# Mutations in an antibody Fv directed at CysA

The target is the bacterial sulfate/thiosulfate import ATP-binding protein CysA.

Target sequence: MKELRITGATVRFGDKTVLDNFSLALPLEGITALSAPSGSGKTTLMRVIAGLQSGESGTVDGPAPRDIAVLFQEDRLLPWRTVEEHITDVLPPKRRQEADRWLALAELTGEEKSFPSALSGGMCRRLALARTLALGRALYLLDEPFNGVDPPRIGRMLSRIREQGVPVLLASHDRQVLDLADRVIVLDGPPLRVVP

Starting Fv, with heavy (H:) and light (L:) chains each numbered sequentially: VH: QVQLVQSGAEVKKPGSSVKVSCKASGGSKDDYRIHWVRQAPGQGLEWMGGIIMISGTADYNQRFKGRVTITADESTSTAYMELSSLRSEDTAVYYCARQGLIFFSRGGFGYWGQGTLVTVSS VL: DIVMTQTPLSLSVTPGQPASISCRSSQSLLDVTGDSALHWYLQKPGQSPQLLIYFASNRASGVPDRFSGSGSGTDFTLKISRVEAEDVGVYYCMQARQLPLTFGQGTKLEIK

Predicted starting complex, target first:
């Protein structure tokens, strides 16, 4: 599969139209960034791509929902699980040893036995991101993945994510993230639209 | 659309065990947790335990220590709850419920099974 | 164990009037991100529970906007701005801050 294609997608909530015959094609290669304001419909678009949101009409031609990993804006960590356990919880038993690599990617080495209460907000975000990446899917959909993360870490982590060789579609307002992406698509709404 | 379909009602004798199944369909993701919640007649809801489907990691309410075993079969998207050494006070409706793992961690239980009545009587 | 206490345990409400249900936890439900791991369910007669509100104040998909949740830490409120006949059932709060997960006793809502 070489591209993700949304054709004619329409999504309404009551009388509010969030996607109105929306179409977009993206290469399934590298890092594609969406620059979109809050409330524009970007989260609805990501849910449609992931198969988590049905629309009235339209099609999505891309990886099957089971092959997509999604990071939404909320971390929603489990207070009774350690940092390491958050990663091993999403790994099949035979891949449990990978946890150290994902923690290193997110610069959480040394925190394995810590609980979320001992983490900064930026550390919590990095843990949530590492957990999503550990799923090992064919496409990552990441909503504001570096919110609260220190700028030097953003550069290093994004480089390591790129080295995984898995397509990434992310939403960000962070200039550093947009500058480091392979492509930037500017969106506005609602209803969601591509800004030329 | 996510659906949780449970096995049918059961009548059991004291001292025996029961195994209730919960098959998830729709949504096509295996990155979620299945919880078991019971409700005795005329009573409230009681959490028994839960399992992360992809890893098979289970957590239990210590109140049921030694009597409950929760397992998962990823290939069929089915979770199981087995309660042993049944007593008359275990007569209840047993629900399974889904909690999203990645984007609704510690979130509410968004999808519930239809419930399975287990009656324990001699 | 975190004890969840609901008040009142029973409500009888004239259609169109507001309703308010309180839920108090024995310990703070705040997590490291500032969210409170408190969720509300409605169990209609003869049905399974259904999620109404998650993380204290967020409406679940398909839940009418007459339902709202508020509160933080230990004290939480579910409000129905205008009660309708379909709102009849038992309302439960649940905490997901720590194991075991625990529910309030339930609040039965009836129409009068």
């Amino acid at each position: 599969m070489k591209e993700l294609r949304i054709t004619g997608a329409t999504v309404r909530f009551g009388d509010k139209t969030v996607l109105d015959n929306f179409s977009l094609a993206l290469p399934l290669e590298g890092i594609t960034a969406l620059s979109a304001p809050s409330g524009s419909g970007k989260t609805t678009l990501m849910r449609v791509i992931a198969g988590l949101q049905s629309g009235e009409s339209g099609t999505v031609d891309g990886p099957a929902p089971r092959d997509i990993a999604v990071l939404f804006q909320e971390d929603r960590l489990l207070p009774w699980r350690t940092v390491e356990e958050h990663i091993t919880d999403v790994l099949p038993p035979k891949r449990r040893q990978e946890a150290d690599r994902w923690l290193a990617l997110a610069e959480l080495t040394g925190e394995e036995k810590s609980f979320p209460s001992a983490l900064s907000g930026g550390m919590c975000r990095r843990l949530a991101l590492a957990r999503t990446l550990a799923l090992g899917r064919a496409l990552y959909l990441l909503d504001e993945p570096f919110n609260g993360v220190d700028p030097p870490r953003i550069g290093r982590m994004l480089s390591r994510i790129r080295e995984q060789g898995v397509p990434v579609l992310l939403a960000s307002h962070d200039r550093q993230v947009l500058d480091l992406a392979d492509r930037v698509i500017v969106l506005d709404g609602p209803p969601l639209r591509v800004v030329p | 659309q996510v659906q949780l379909v449970q096995s049918g009602a059961e009548v059991k004798k004291p001292g025996s065990s029961v195994k209730v199944s919960c098959k998830a369909s729709g949504g096509s993701k295996d990155d979620y947790r299945i919880h078991w919640v019971r409700q005795a007649p005329g009573q409230g809801l009681e959490w028994m335990g839960g399992i992360i489907m992809i890893s098979g990691t289970a957590d239990y309410n210590q109140r049921f220590k030694g009597r409950v075993t929760i397992t998962a079969d990823e290939s069929t998207s089915t979770a199981y709850m087995e309660l042993s050494s049944l007593r008359s006070e275990d007569t209840a409706v047993y629900y399974c419920a889904r909690q999203g793992l990645i984007f609704f961690s510690r979130g509410g239980f968004g999808y519930w099974g239809q419930g399975t009545l287990v009656t324990v009587s001699s | 164990d975190i004890v969840m206490t609901q008040t009142p345990l029973s409500l009888s409400v004239t259609p169109g009037q507001p309703a308010s249900i309180s839920c108090r936890s024995s310990q703070s439900l705040l997590d490291v991100t500032g969210d409170s791991a408190l969720h509300w369910y409605l169990q209609k007669p003869g049905q399974s529970p259904q999620l109404l509100i998650y993380f204290a104040s967020n409406r679940a998909s398909g839940v009418p906007d007459r339902f709202s949740g508020s509160g933080s830490g230990t004290d939480f409120t579910l409000k129905i701005s205008r009660v309708e006949a379909e709102d009849v059932g038992v309302y439960y709060c649940m905490q997901a801050r720590q194991l075991p997960l625990t529910f309030g006793q339930g609040t039965k809502l009836e129409i009068k």

All structures and outcomes here are computed predictions, not laboratory measurements.

## 1. H:Lys29→Arg

Carrying H:Lys29→Arg, the binder is greatly improved in predicted binding over the starting design. The lysine, in CDR-H1, has no stable contact. Arginine hydrogen-bonds to the backbone of target Ala50, Pro65 and Ile68 and rests against Leu52 and Pro65, while H:Ser28 gains contacts with target Pro65 and Arg66. The guanidinium group probably bridges backbone carbonyls in a way lysine cannot. This variant becomes the working design.

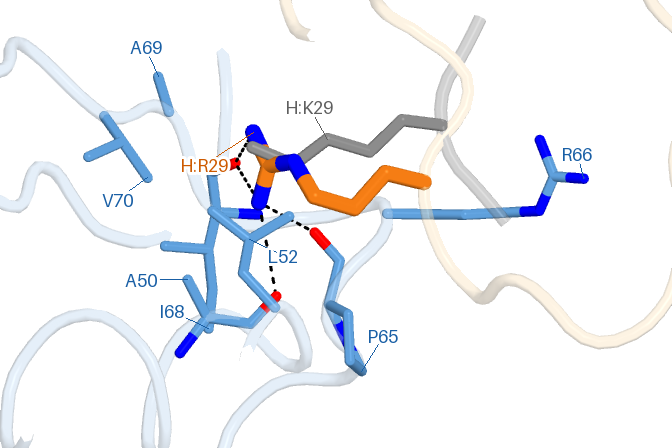
H:Lys29→Arg, with the old side chain in gray, the new one in orange and target residues, including Ala50, Pro65 and Ile68, in blue. Throughout, dashed lines are the polar contacts of just the one model drawn; the text follows the consensus of the predictions, so the two can differ.

## 2. L:Leu99→Val

Relative to the working design, L:Leu99→Val makes the Fv a poorer predicted binder. Both side chains at this CDR-L3 position contact target Trp80, and the variant adds a contact between H:Phe104 and target Phe72. The shorter valine may cover the indole ring less well. Leucine stays.

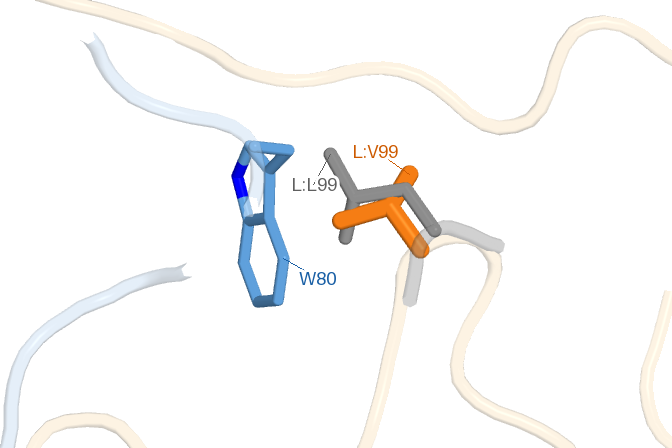
L:Leu99→Val beside target Trp80.

## 3. H:Ile54→Met

The prediction for H:Ile54→Met is, in short, much worse. Isoleucine in CDR-H2 lies against target Val90 and Pro92, whereas methionine meets Leu91 and Pro92. A compact, branched side chain seems to fit this hydrophobic patch better than a long, flexible one. Isoleucine is retained.

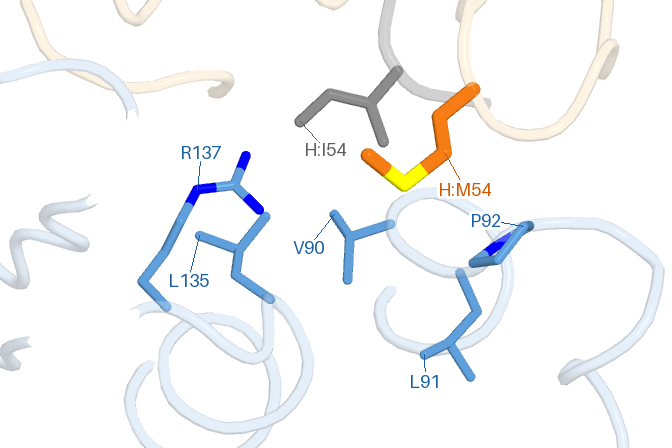
H:Ile54→Met near target Val90, Leu91 and Pro92.

## 4. H:Ile52→Arg

With H:Ile52→Arg, the binder is expected to be far weaker than the working design. The CDR-H2 isoleucine sits against target Asp89. The variant cannot be placed reliably on the target, so its contacts are unknown. Although arginine could in principle pair with aspartate, its bulk or charge may be hard to accommodate. The mutation is dropped.

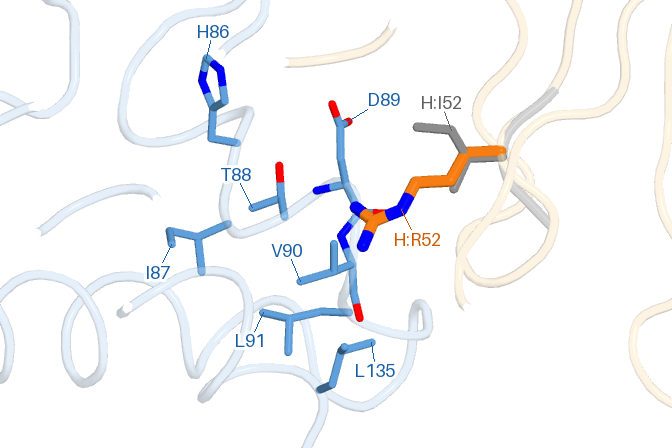
H:Ile52→Arg laid onto the working design's pose, near target Thr88, Asp89 and Val90.

## 5. H:Ile52→Glu

Once H:Ile52→Glu is in the sequence, modelled affinity is much lower. Isoleucine contacts target Asp89, but no dependable binding geometry emerges for glutamate. Repulsion from Asp89 is possible, yet both charges fare badly, which suggests that the position needs nonpolar packing. Isoleucine stays.

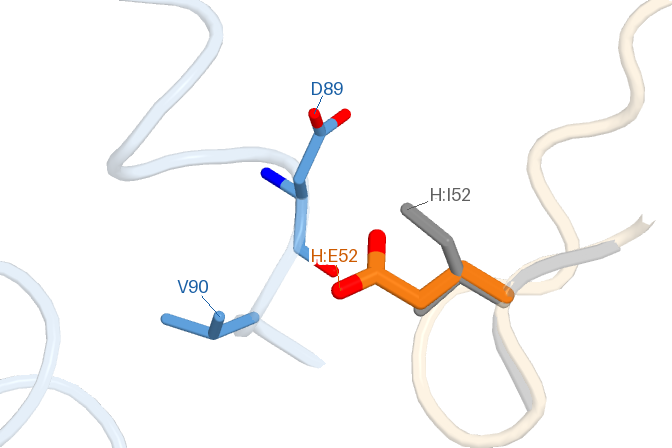
H:Ile52→Glu laid onto the working design's pose, with target Asp89 and Val90.

## 6. H:Arg29→Tyr

For H:Arg29→Tyr, predicted binding is lower. Tyrosine leans on target Arg66 and gives up the hydrogen bonds to the Ala50, Pro65 and Ile68 backbone. New contacts from H:Ile102 to target Leu52 and from H:Phe104 to target Val90 apparently do not make up the loss. Arginine is kept.

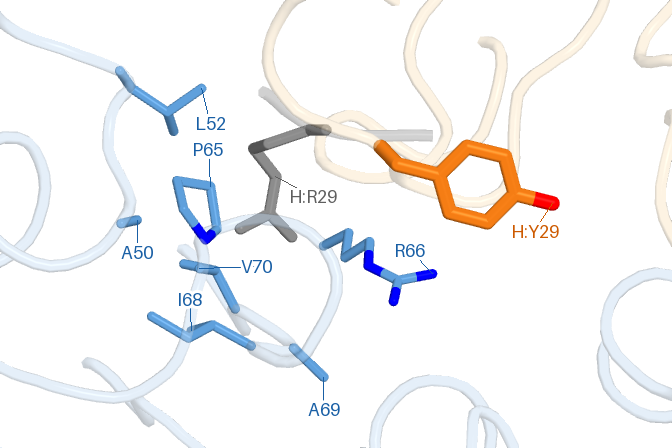
H:Arg29→Tyr near target Ala50, Pro65, Arg66 and Ile68.

## 7. H:Ile102→Leu

Carrying H:Ile102→Leu, the binder is essentially unchanged in computed binding. Neither isomer holds a consistent contact from this CDR-H3 position, which may explain the tolerance. H:Phe103 gains a contact with target Val70 without evident benefit. The working design keeps isoleucine.

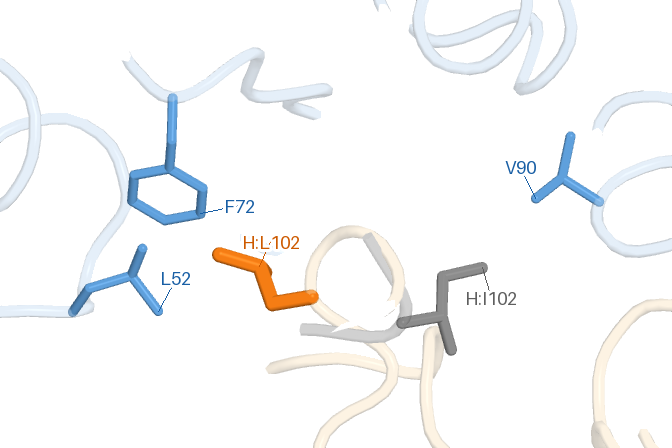
H:Ile102→Leu with target Leu52, Phe72 and Val90.

## 8. H:Asp30→Ser

H:Asp30→Ser gives a binder predicted to be about equivalent to the working design. Aspartate in CDR-H1 forms salt bridges with target Arg66 and Arg137. Serine offers only a hydrogen bond to Arg137, and H:Arg29 loses touch with target Leu52. The salt bridges may add little beyond a neutral polar contact. The mutation is not adopted.

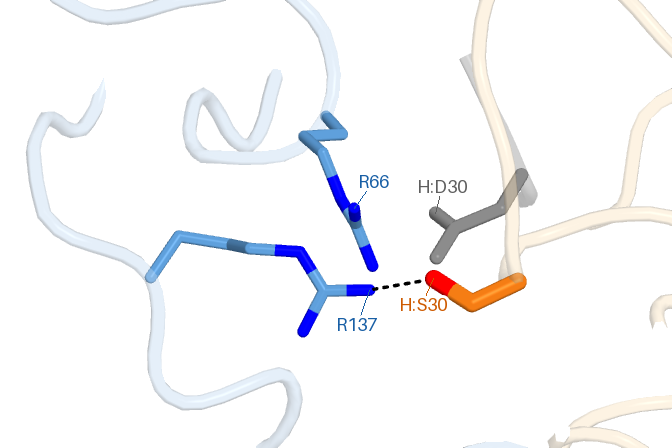
H:Asp30→Ser with target Arg66 and Arg137.

## 9. H:Ser105→Ile

In a word, the predicted effect of H:Ser105→Ile is neutral. This CDR-H3 serine has no persistent contact in the working design, while isoleucine reaches target Leu78. The added hydrophobic contact seems too minor to matter, and serine remains.

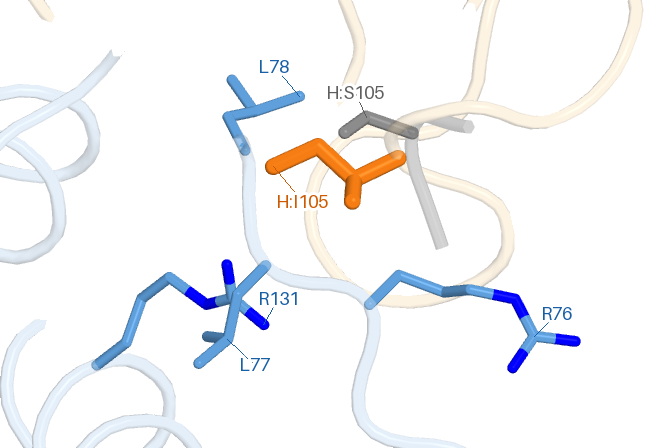
H:Ser105→Ile near target Arg76, Leu77 and Leu78.

## 10. H:Arg106→Thr

With H:Arg106→Thr, the binder is expected to be stronger than the working design. The CDR-H3 arginine presses against target Arg76, bringing positive charges together. Threonine only grazes target Arg76, Leu77 and Leu78, while H:Leu101, H:Ile102 and H:Ser105 gain contacts with target Val90, Leu135 and Leu78, respectively. Relieving the repulsion plausibly lets the loop settle. The mutation is carried forward.

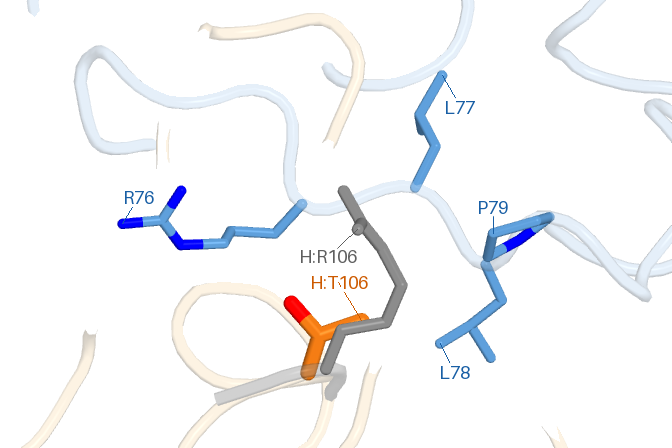
H:Arg106→Thr beside target Arg76, Leu77, Leu78 and Pro79.

## 11. L:Thr33→Asn

Once L:Thr33→Asn is in place, predicted affinity is about the same. Threonine in CDR-L1 lightly brushes target Asp75 and Arg76. Asparagine contacts target Glu74 and hydrogen-bonds to the Arg76 backbone. Losses elsewhere may offset this, as H:Ile54 and H:Leu101 release target Val90 and H:Ile102 releases target Leu135. The working design is unchanged.

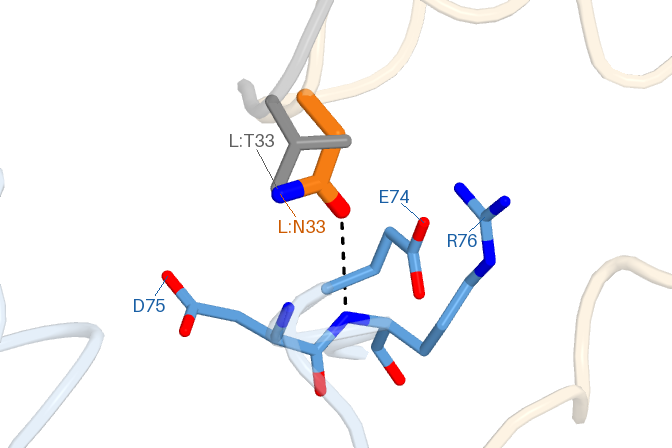
L:Thr33→Asn with target Glu74, Asp75 and Arg76.

## 12. L:Thr33→Asp

For L:Thr33→Asp, computed binding is higher. Where threonine makes only glancing contact, aspartate lies against target Glu74 and Asp75, hydrogen-bonds to the Asp75 and Arg76 backbone, and forms a salt bridge with Arg76. L:Val32 also gains a contact with target Leu77. Since the similarly shaped asparagine brings no gain, the charge pairing is the likely cause, outweighing the nearby negative charge of target Asp75. Aspartate joins the working design.

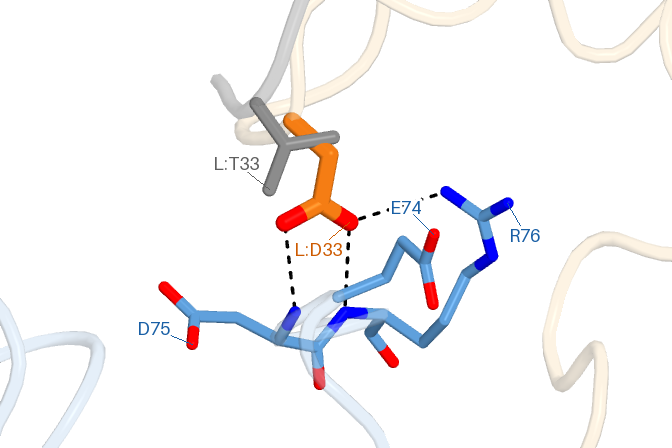
L:Thr33→Asp with target Glu74, Asp75 and Arg76.

## 13. L:Ala96→Met

Carrying L:Ala96→Met, the binder shows little change in modelled binding. Both residues at this CDR-L3 position merely skim target Trp80, so the extra length appears to go unused. Elsewhere, H:Phe103 trades target Leu52 and Phe72 for Leu135, and H:Leu101 loses target Val90. Alanine stays.

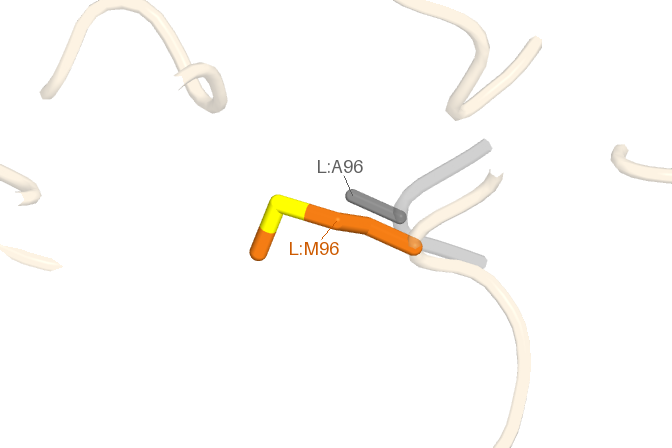
L:Ala96→Met, with no target residue close enough to be drawn.

## 14. H:Ser105→Gly

Relative to the working design, H:Ser105→Gly makes a roughly equivalent predicted binder. Serine now hydrogen-bonds to the backbone of target Arg76 and contacts Arg76 and Leu78. Glycine scarcely reaches Leu78, and H:Ile102 loses target Arg131. The contacts do not explain why these losses cost so little. Serine is retained.

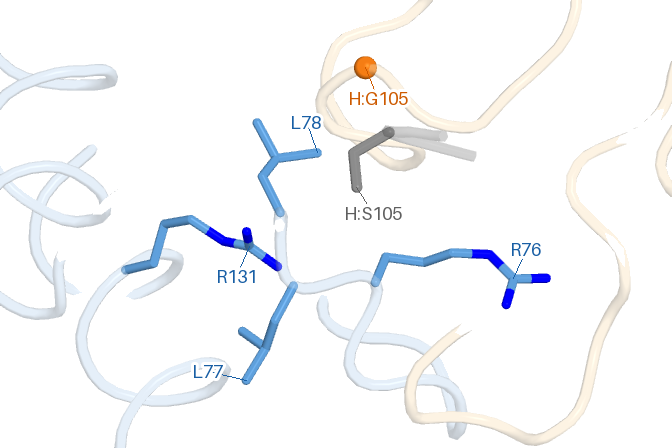
H:Ser105→Gly near target Arg76, Leu78 and Arg131.

## 15. L:Arg97→Phe

The prediction for L:Arg97→Phe is best summed up as neutral. Both side chains rest on target Pro79 from CDR-L3, suggesting that this contact depends on surface more than on charge. Arginine remains.

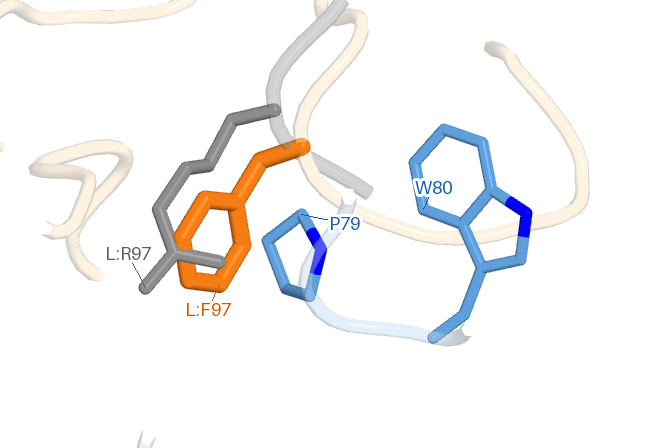
L:Arg97→Phe with target Pro79 and Trp80.

## Final design and target preferences

The best design combines H:Lys29→Arg, H:Arg106→Thr and L:Thr33→Asp. It is predicted to bind far better than the starting Fv, with a confidently modelled interface.

Final sequence: VH: QVQLVQSGAEVKKPGSSVKVSCKASGGSRDDYRIHWVRQAPGQGLEWMGGIIMISGTADYNQRFKGRVTITADESTSTAYMELSSLRSEDTAVYYCARQGLIFFSTGGFGYWGQGTLVTVSS VL: DIVMTQTPLSLSVTPGQPASISCRSSQSLLDVDGDSALHWYLQKPGQSPQLLIYFASNRASGVPDRFSGSGSGTDFTLKISRVEAEDVGVYYCMQARQLPLTFGQGTKLEIK

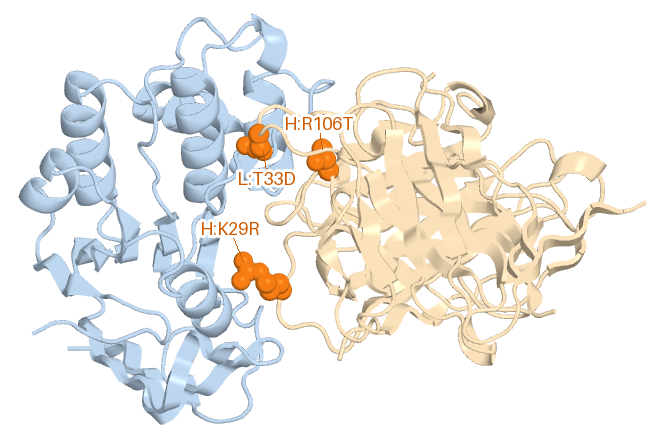
The final complex, with the target in pale blue, the binder in pale orange and the side chains that differ from the start as orange spheres.

The predictions favor an arginine at H:29, where it reaches the backbone of target Ala50, Pro65 and Ile68, over lysine or tyrosine. Around target Arg76, they favor an aspartate at L:33 and a small, neutral threonine at H:106. They also favor branched nonpolar side chains at the packing sites: H:Ile52 against target Asp89, H:Ile54 against target Val90 and Pro92, and L:Leu99 against target Trp80.

Positions H:30, H:102, H:105, L:96 and L:97 tolerate the substitutions tried, so a contact gained or lost need not alter predicted affinity. The changes that the predictions advise against are a charge of either sign at H:52, methionine at H:54, shortening L:99 to valine, and a positive charge at H:106 beside target Arg76.